The most distinctive residue at this site was a cysteine, on a strand whose backbone could pair with a strand from a binder. It belonged to SirA, the sporulation inhibitor of replication protein from Alkalibacillus.

The target sequence: MYQYSLYFVKPDYVNDFYYKVDVLYRFLKQCHDNILDEQLISTVLDQPSFMHFIQAWAYYDQSHQYLAQLDQQKVVLHKGQEQIVVTGNDEAINVYTQSFSQLEHVLFPWLKQWNPRTFIVNYDTLECGWILPLTNRAFDITI

The starting design, an 80-residue minibinder: QIEEIIDYLSGDFRFKIKDDTENENSDILYILENIVKKNMPTKEAKRVYKKIKEYLYNNPSGKDEQKELINEVIKLIREQ

Every structure and binding effect here was predicted, and none was measured. The binder laid a strand alongside the target's Leu126 to Cys128 and set its first and third helices against the target's helices. Replacements always refer to the binder, and the residues they touch to the target.

## Round 1

We began with Asp12Trp + Arg78Gly. Asp12 had grazed the target's Gly129 and Trp130, while Arg78 had hydrogen-bonded to Gln39. Given this pair, the binder was expected to bind about as before, so the starting design stayed.

The tryptophan settled against Phe100 and Phe108, while the glycine lost the hydrogen bond. A gain and a loss may have cancelled.

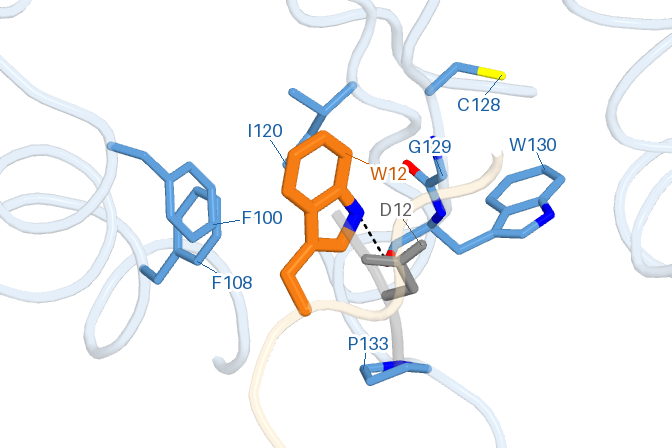
Asp12Trp near the target's Phe100, Phe108 and Trp130, with the old side chain gray, the new one orange and target residues blue. The close-ups each come from a single predicted structure, whose polar contacts are dashed; some don't hold up in repeat predictions, and the text doesn't count them.

## Round 2

Next came Leu9Lys + Glu24Phe, where neither old residue had a steady target contact. The way I read the prediction, this was a gain for binding, and it became the best design so far.

Phe24 lay against the target's Gln30, Lys9 found no lasting partner, and the pose shifted, bringing binder Ile2 onto Val21. The added packing plausibly helped, though neither replacement was tested alone.

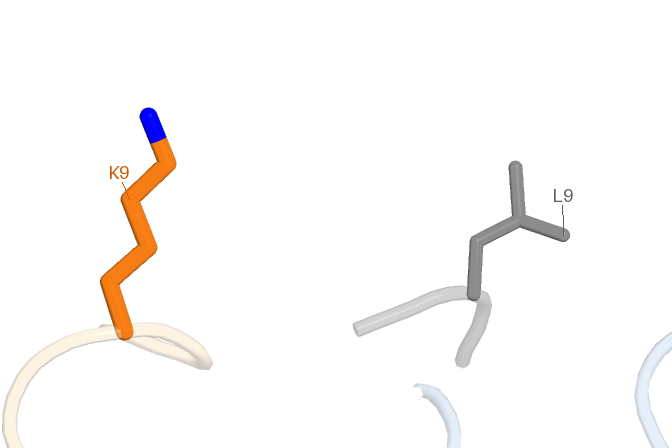
Leu9Lys, with no target residue close enough to draw.

## Round 3

In Asp12Lys + Ile17Arg + Lys38Phe, Asp12 had only brushed the target's Glu104. Ile17 had rested on Asp22, Tyr25 and Cys128, and Lys38 had formed a salt bridge with Asp16. The computed outcome was a severely destabilized complex.

No reliable pose emerged. Forcing arginine into a snug site and removing a salt bridge were both plausible causes.

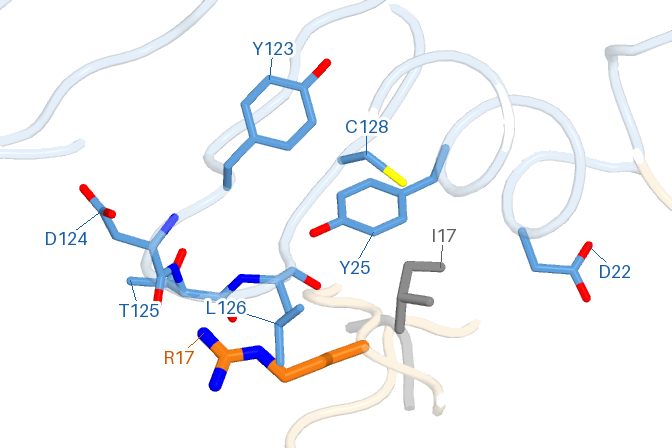
Ile17Arg, overlaid on the earlier pose beside the target's Asp22, Tyr25 and Cys128.

## Round 4

Asp19Phe + Ile31Tyr replaced an aspartate touching the target's Leu126 and an isoleucine nestled among Phe17, Val23 and Phe27. For predicted binding, the pair was very harmful.

The binder could not be placed with confidence. I suspect tyrosine was too large and polar for that hydrophobic pocket, although Phe19 may have contributed.

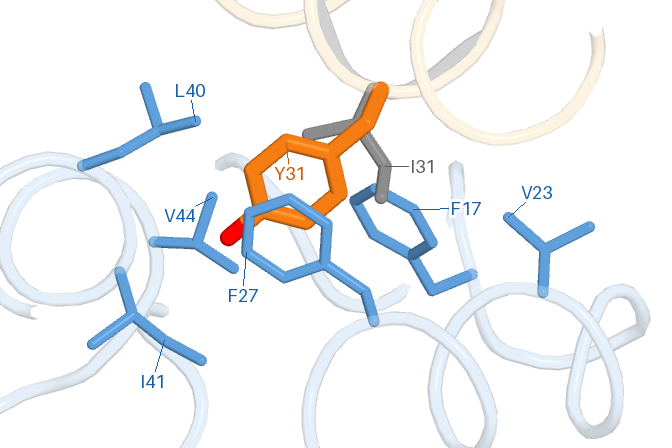
Ile31Tyr among the target's Phe17, Val23 and Phe27.

## Round 5

Then came Arg14Glu + Asn23Asp + Arg78Tyr. Arg14 had touched the target's Phe100 and paired with Glu127, Asn23 had met Arg26, and Arg78 had skimmed Gln39. Predicted affinity declined from the best design so far.

The pose moved. Tyr78 hydrogen-bonded to Thr43, but Asp23 lost contact and Glu14 held only a backbone bond to Cys128. Putting a negative charge near Glu127 probably cost something.

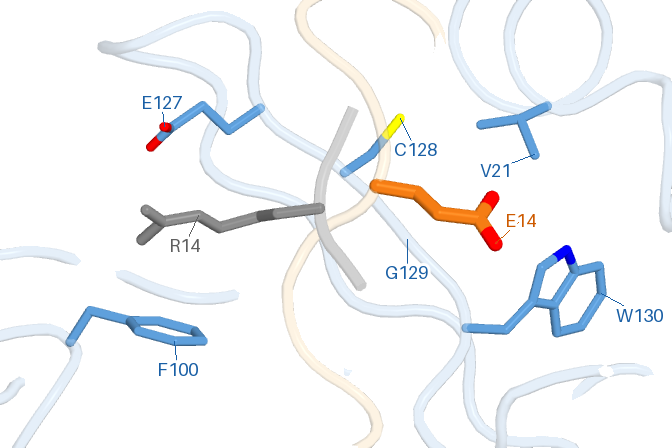
Arg14Glu near the target's Phe100, Glu127 and Cys128.

## Round 6

Ile17Leu + Asn39Thr changed the strand residue resting on the target's Asp22, Tyr25 and Cys128, and an asparagine hydrogen-bonded to Tyr13. What happened to modelled binding was that it went down.

Leucine kept the same partners, whereas threonine no longer reached Tyr13. That missing bond was one likely cause, and leucine's weaker preference for strands another.

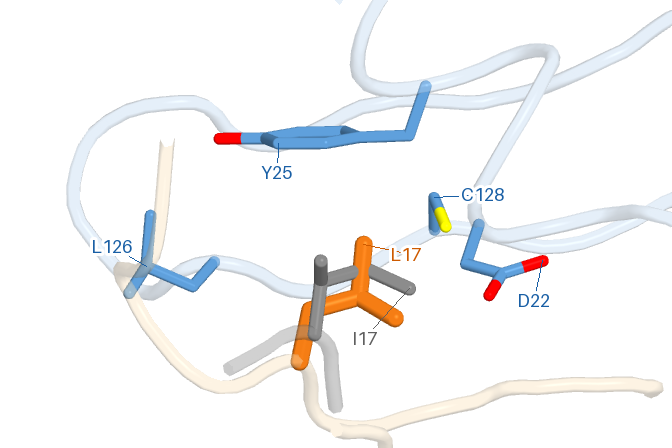
Ile17Leu against the target's Asp22, Tyr25, Leu126 and Cys128.

## Round 7

Before Ile35Val + Lys38Ala, Ile35 had touched the target's Tyr13, Leu40, Thr43 and Val44, and Lys38 had touched Asp12 and Tyr13 while pairing with Asp16. With these replacements, the binder was predicted to bind worse.

Valine retained Tyr13 and Thr43, and alanine only Tyr13. The lost salt bridge, the thinner packing or both could have been responsible.

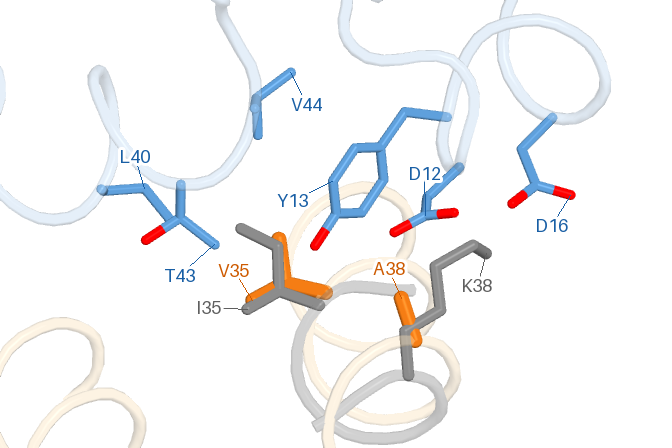
Ile35Val + Lys38Ala beside the target's Tyr13, Asp16, Leu40 and Thr43.

## Round 8

Ile31Trp + Asn34Tyr altered the residue facing the target's Phe17, Val23 and Phe27, along with one touching Asp16. As I saw the calculation, this was a heavy loss for binding.

No dependable complex formed. A large ring at position 31 again suggested overcrowding, though again it came with another replacement.

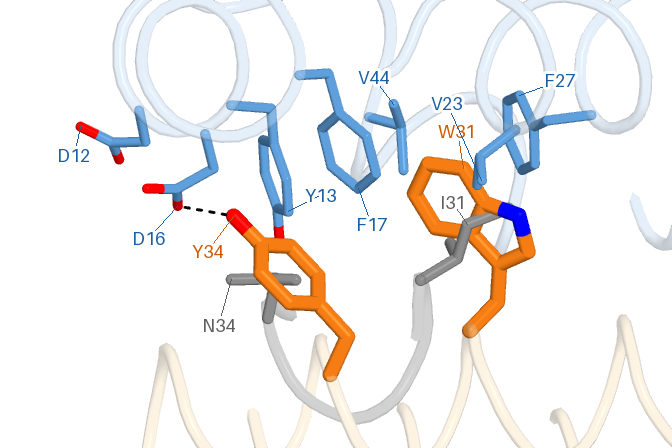
Ile31Trp + Asn34Tyr near the target's Asp16, Phe17, Val23 and Phe27.

## Round 9

Asp19Gln stood alone, at a loop residue lying against the target's Leu126. Its predicted outcome was a complex about as stable as before, and it was not kept.

Glutamine preserved that contact, so the negative charge seemed dispensable.

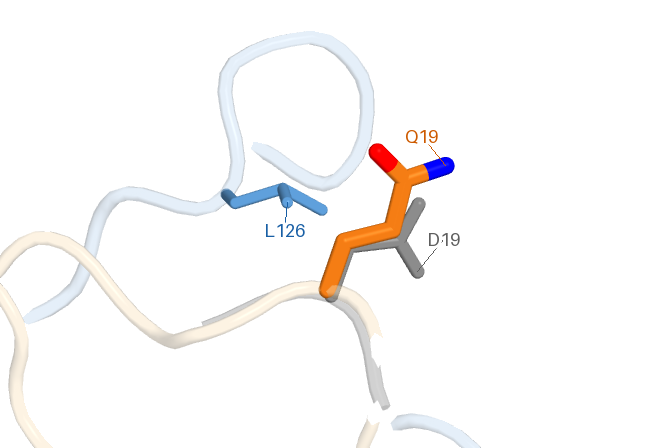
Asp19Gln beside the target's Leu126.

## Round 10

In Ile2Glu + Asp27Glu, Ile2 had covered the target's Val21 and Asp22, while Asp27 had touched Val23 and formed a salt bridge with Arg26. For computed binding, the combination was deeply damaging.

The resulting pose was too uncertain to read. Glu2 might have been repelled by Asp22, or the longer Glu27 might have fitted poorly against Arg26.

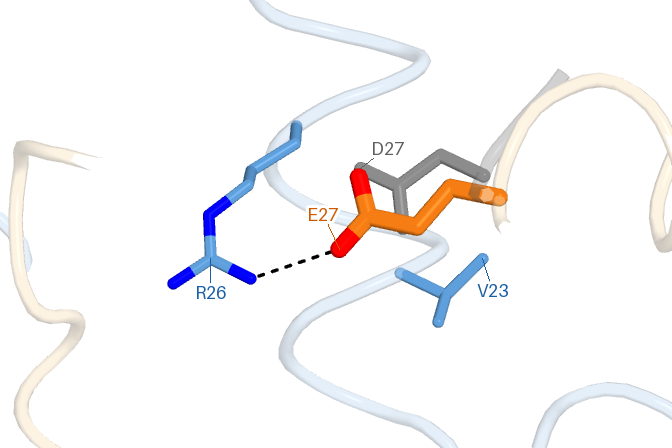
Asp27Glu beside the target's Val23 and Arg26.

## Round 11

Leu32Lys changed a residue in the binder's first helix that leaned on the target's Leu40. Predicted affinity fell far below the best design so far.

No credible pose remained, and this time the replacement was isolated. Lysine presumably brought charge into a hydrophobic seam, disturbing the interface or the binder's own core.

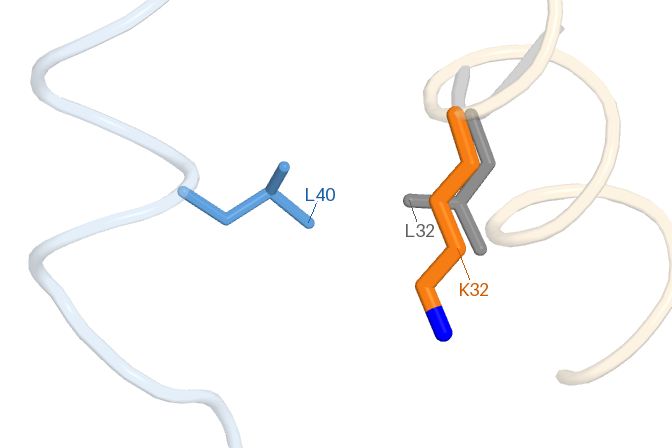
Leu32Lys next to the target's Leu40.

## Round 12

Ile74Phe acted on the third helix, where isoleucine had met the target's Gln39 and Leu40. Binding, in the model, went up, making this the best design so far.

The ring kept both partners and reached Thr43, apparently filling spare room. Nearby, binder Asn71 gained a hydrogen bond to Gln39, while binder Ile35 lost touch with Leu40.

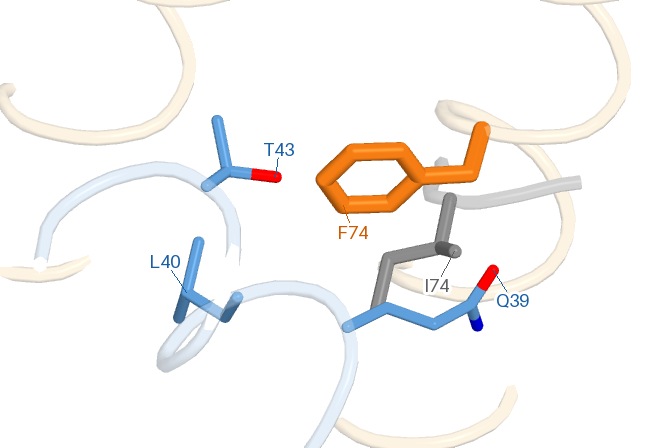
Ile74Phe against the target's Gln39, Leu40 and Thr43.

## Round 13

Next was Phe13Trp + Ile35Asn + Ile70Glu. Phe13 had touched the target's Pro133, Ile35 had met Tyr13 and Thr43, and Ile70 had rested on Asp37. So altered, the binder was expected to bind far worse.

Its placement became unreliable. Extra bulk at 13, lost hydrophobic packing at 35 and an acid facing Asp37 were all suspects.

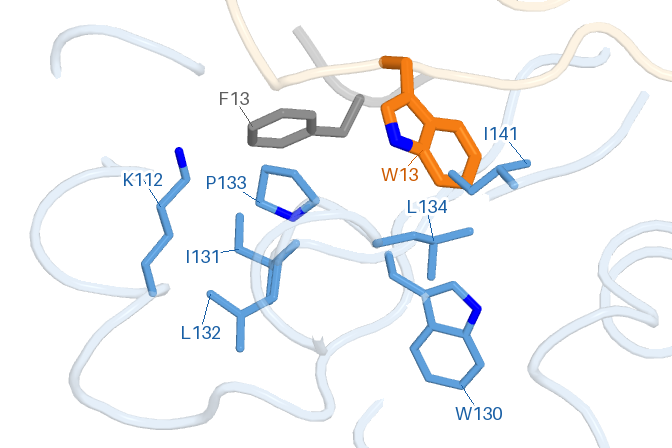
Phe13Trp near the target's Trp130, Pro133 and Leu134.

## Round 14

Tyr8Phe + Phe24Tyr involved a tyrosine with no stable partner and the phenylalanine on the target's Gln30. To my eye, the prediction made this a non-event for binding, and it was not carried forward.

Phe8 stayed unengaged and Tyr24 still met Gln30, suggesting that neither hydroxyl mattered much.

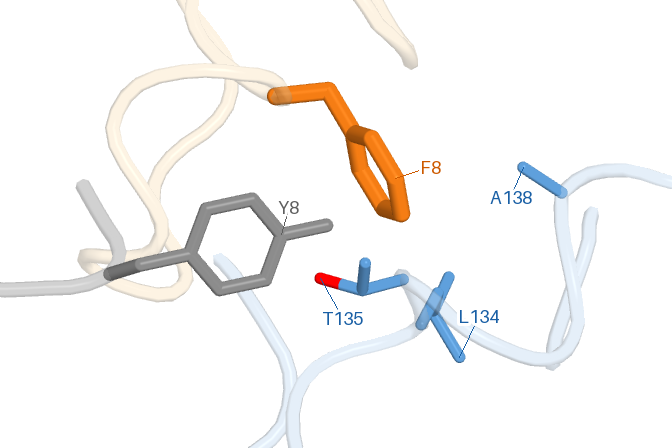
Tyr8Phe near the target's Leu134, Thr135 and Ala138.

## Round 15

In Asp20Pro + Ile35Val + Lys67Asn, Asp20 had lacked a steady contact, Ile35 had touched the target's Tyr13 and Thr43, and Lys67 had barely reached Asp37. The computed outcome was a more stable complex, which became the best design so far.

Pro20 lay on Tyr25 and may have stiffened its loop. Asn67 hydrogen-bonded to the backbone of the target's Ile35 and Asp37, while binder Val35 kept the isoleucine's partners. Since valine also featured in the decline of round 7, the other replacements seemed likelier contributors.

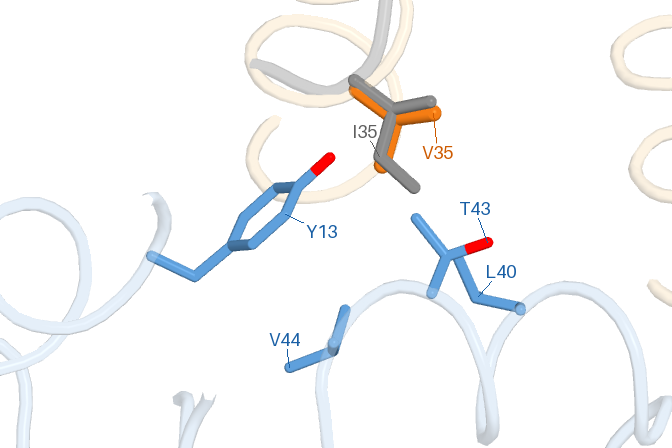
Ile35Val among the target's Tyr13, Leu40, Thr43 and Val44.

## Round 16

Ile17Val + Lys37Arg changed the isoleucine on the target's Asp22, Tyr25, Leu126 and Cys128, and a lysine with no lasting contact. For predicted binding, the pair was essentially inconsequential, and it was not kept.

Valine let go of Asp22 and Cys128 but still touched Tyr25 and bonded to Leu126's backbone, which perhaps sufficed. Arg37 found no steady partner.

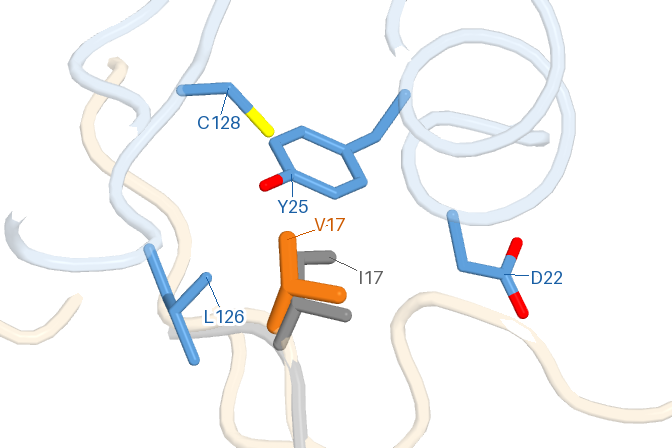
Ile17Val beside the target's Asp22, Tyr25, Leu126 and Cys128.

## What the target wanted

The overall best came from round 15 and was predicted to bind far better than the start, with a confidently modelled interface. It carried Leu9Lys + Asp20Pro + Glu24Phe + Ile35Val + Lys67Asn + Ile74Phe.

Its sequence: QIEEIIDYKSGDFRFKIKDPTENFNSDILYILENVVKKNMPTKEAKRVYKKIKEYLYNNPSGKDEQNELINEVFKLIREQ

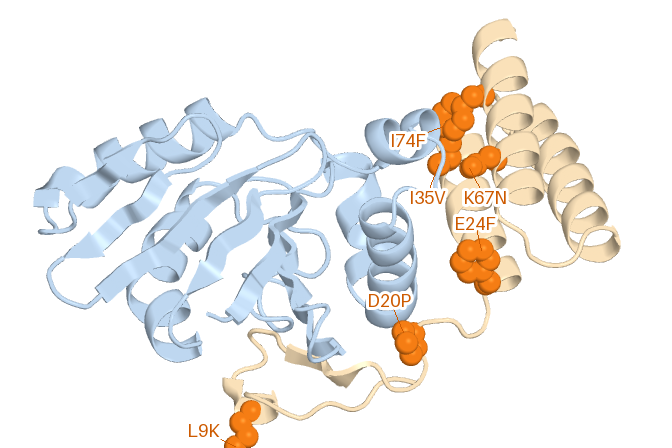
The final complex, with the target pale blue, the binder pale orange and side chains that differ from the start as orange spheres.

The predictions favored a binder strand paired, through positions 15 and 17, with the target's Cys128 and Leu126, with isoleucine or valine at 17. In the first helix they favored aliphatic packing: Ile31 among the target's Phe17, Val23 and Phe27, leucine at 32, and isoleucine or valine at 35. Around it, the better designs kept binder Asp27 paired with Arg26, Lys38 with Asp16, and Asn39.

Toward the edges, the predictions favored phenylalanine at 74, the only gain traced to a single replacement. An aromatic ring at 24, proline at 20 and asparagine at 67 each belonged to a favorable combination.

The clearest thing to avoid was lysine at 32. With less certainty, because they came in groups, the predictions also disfavored large rings at 31, arginine at 17, a polar residue at 35, removing Lys38, and new acids facing the target's Asp22, Asp37 or Glu127.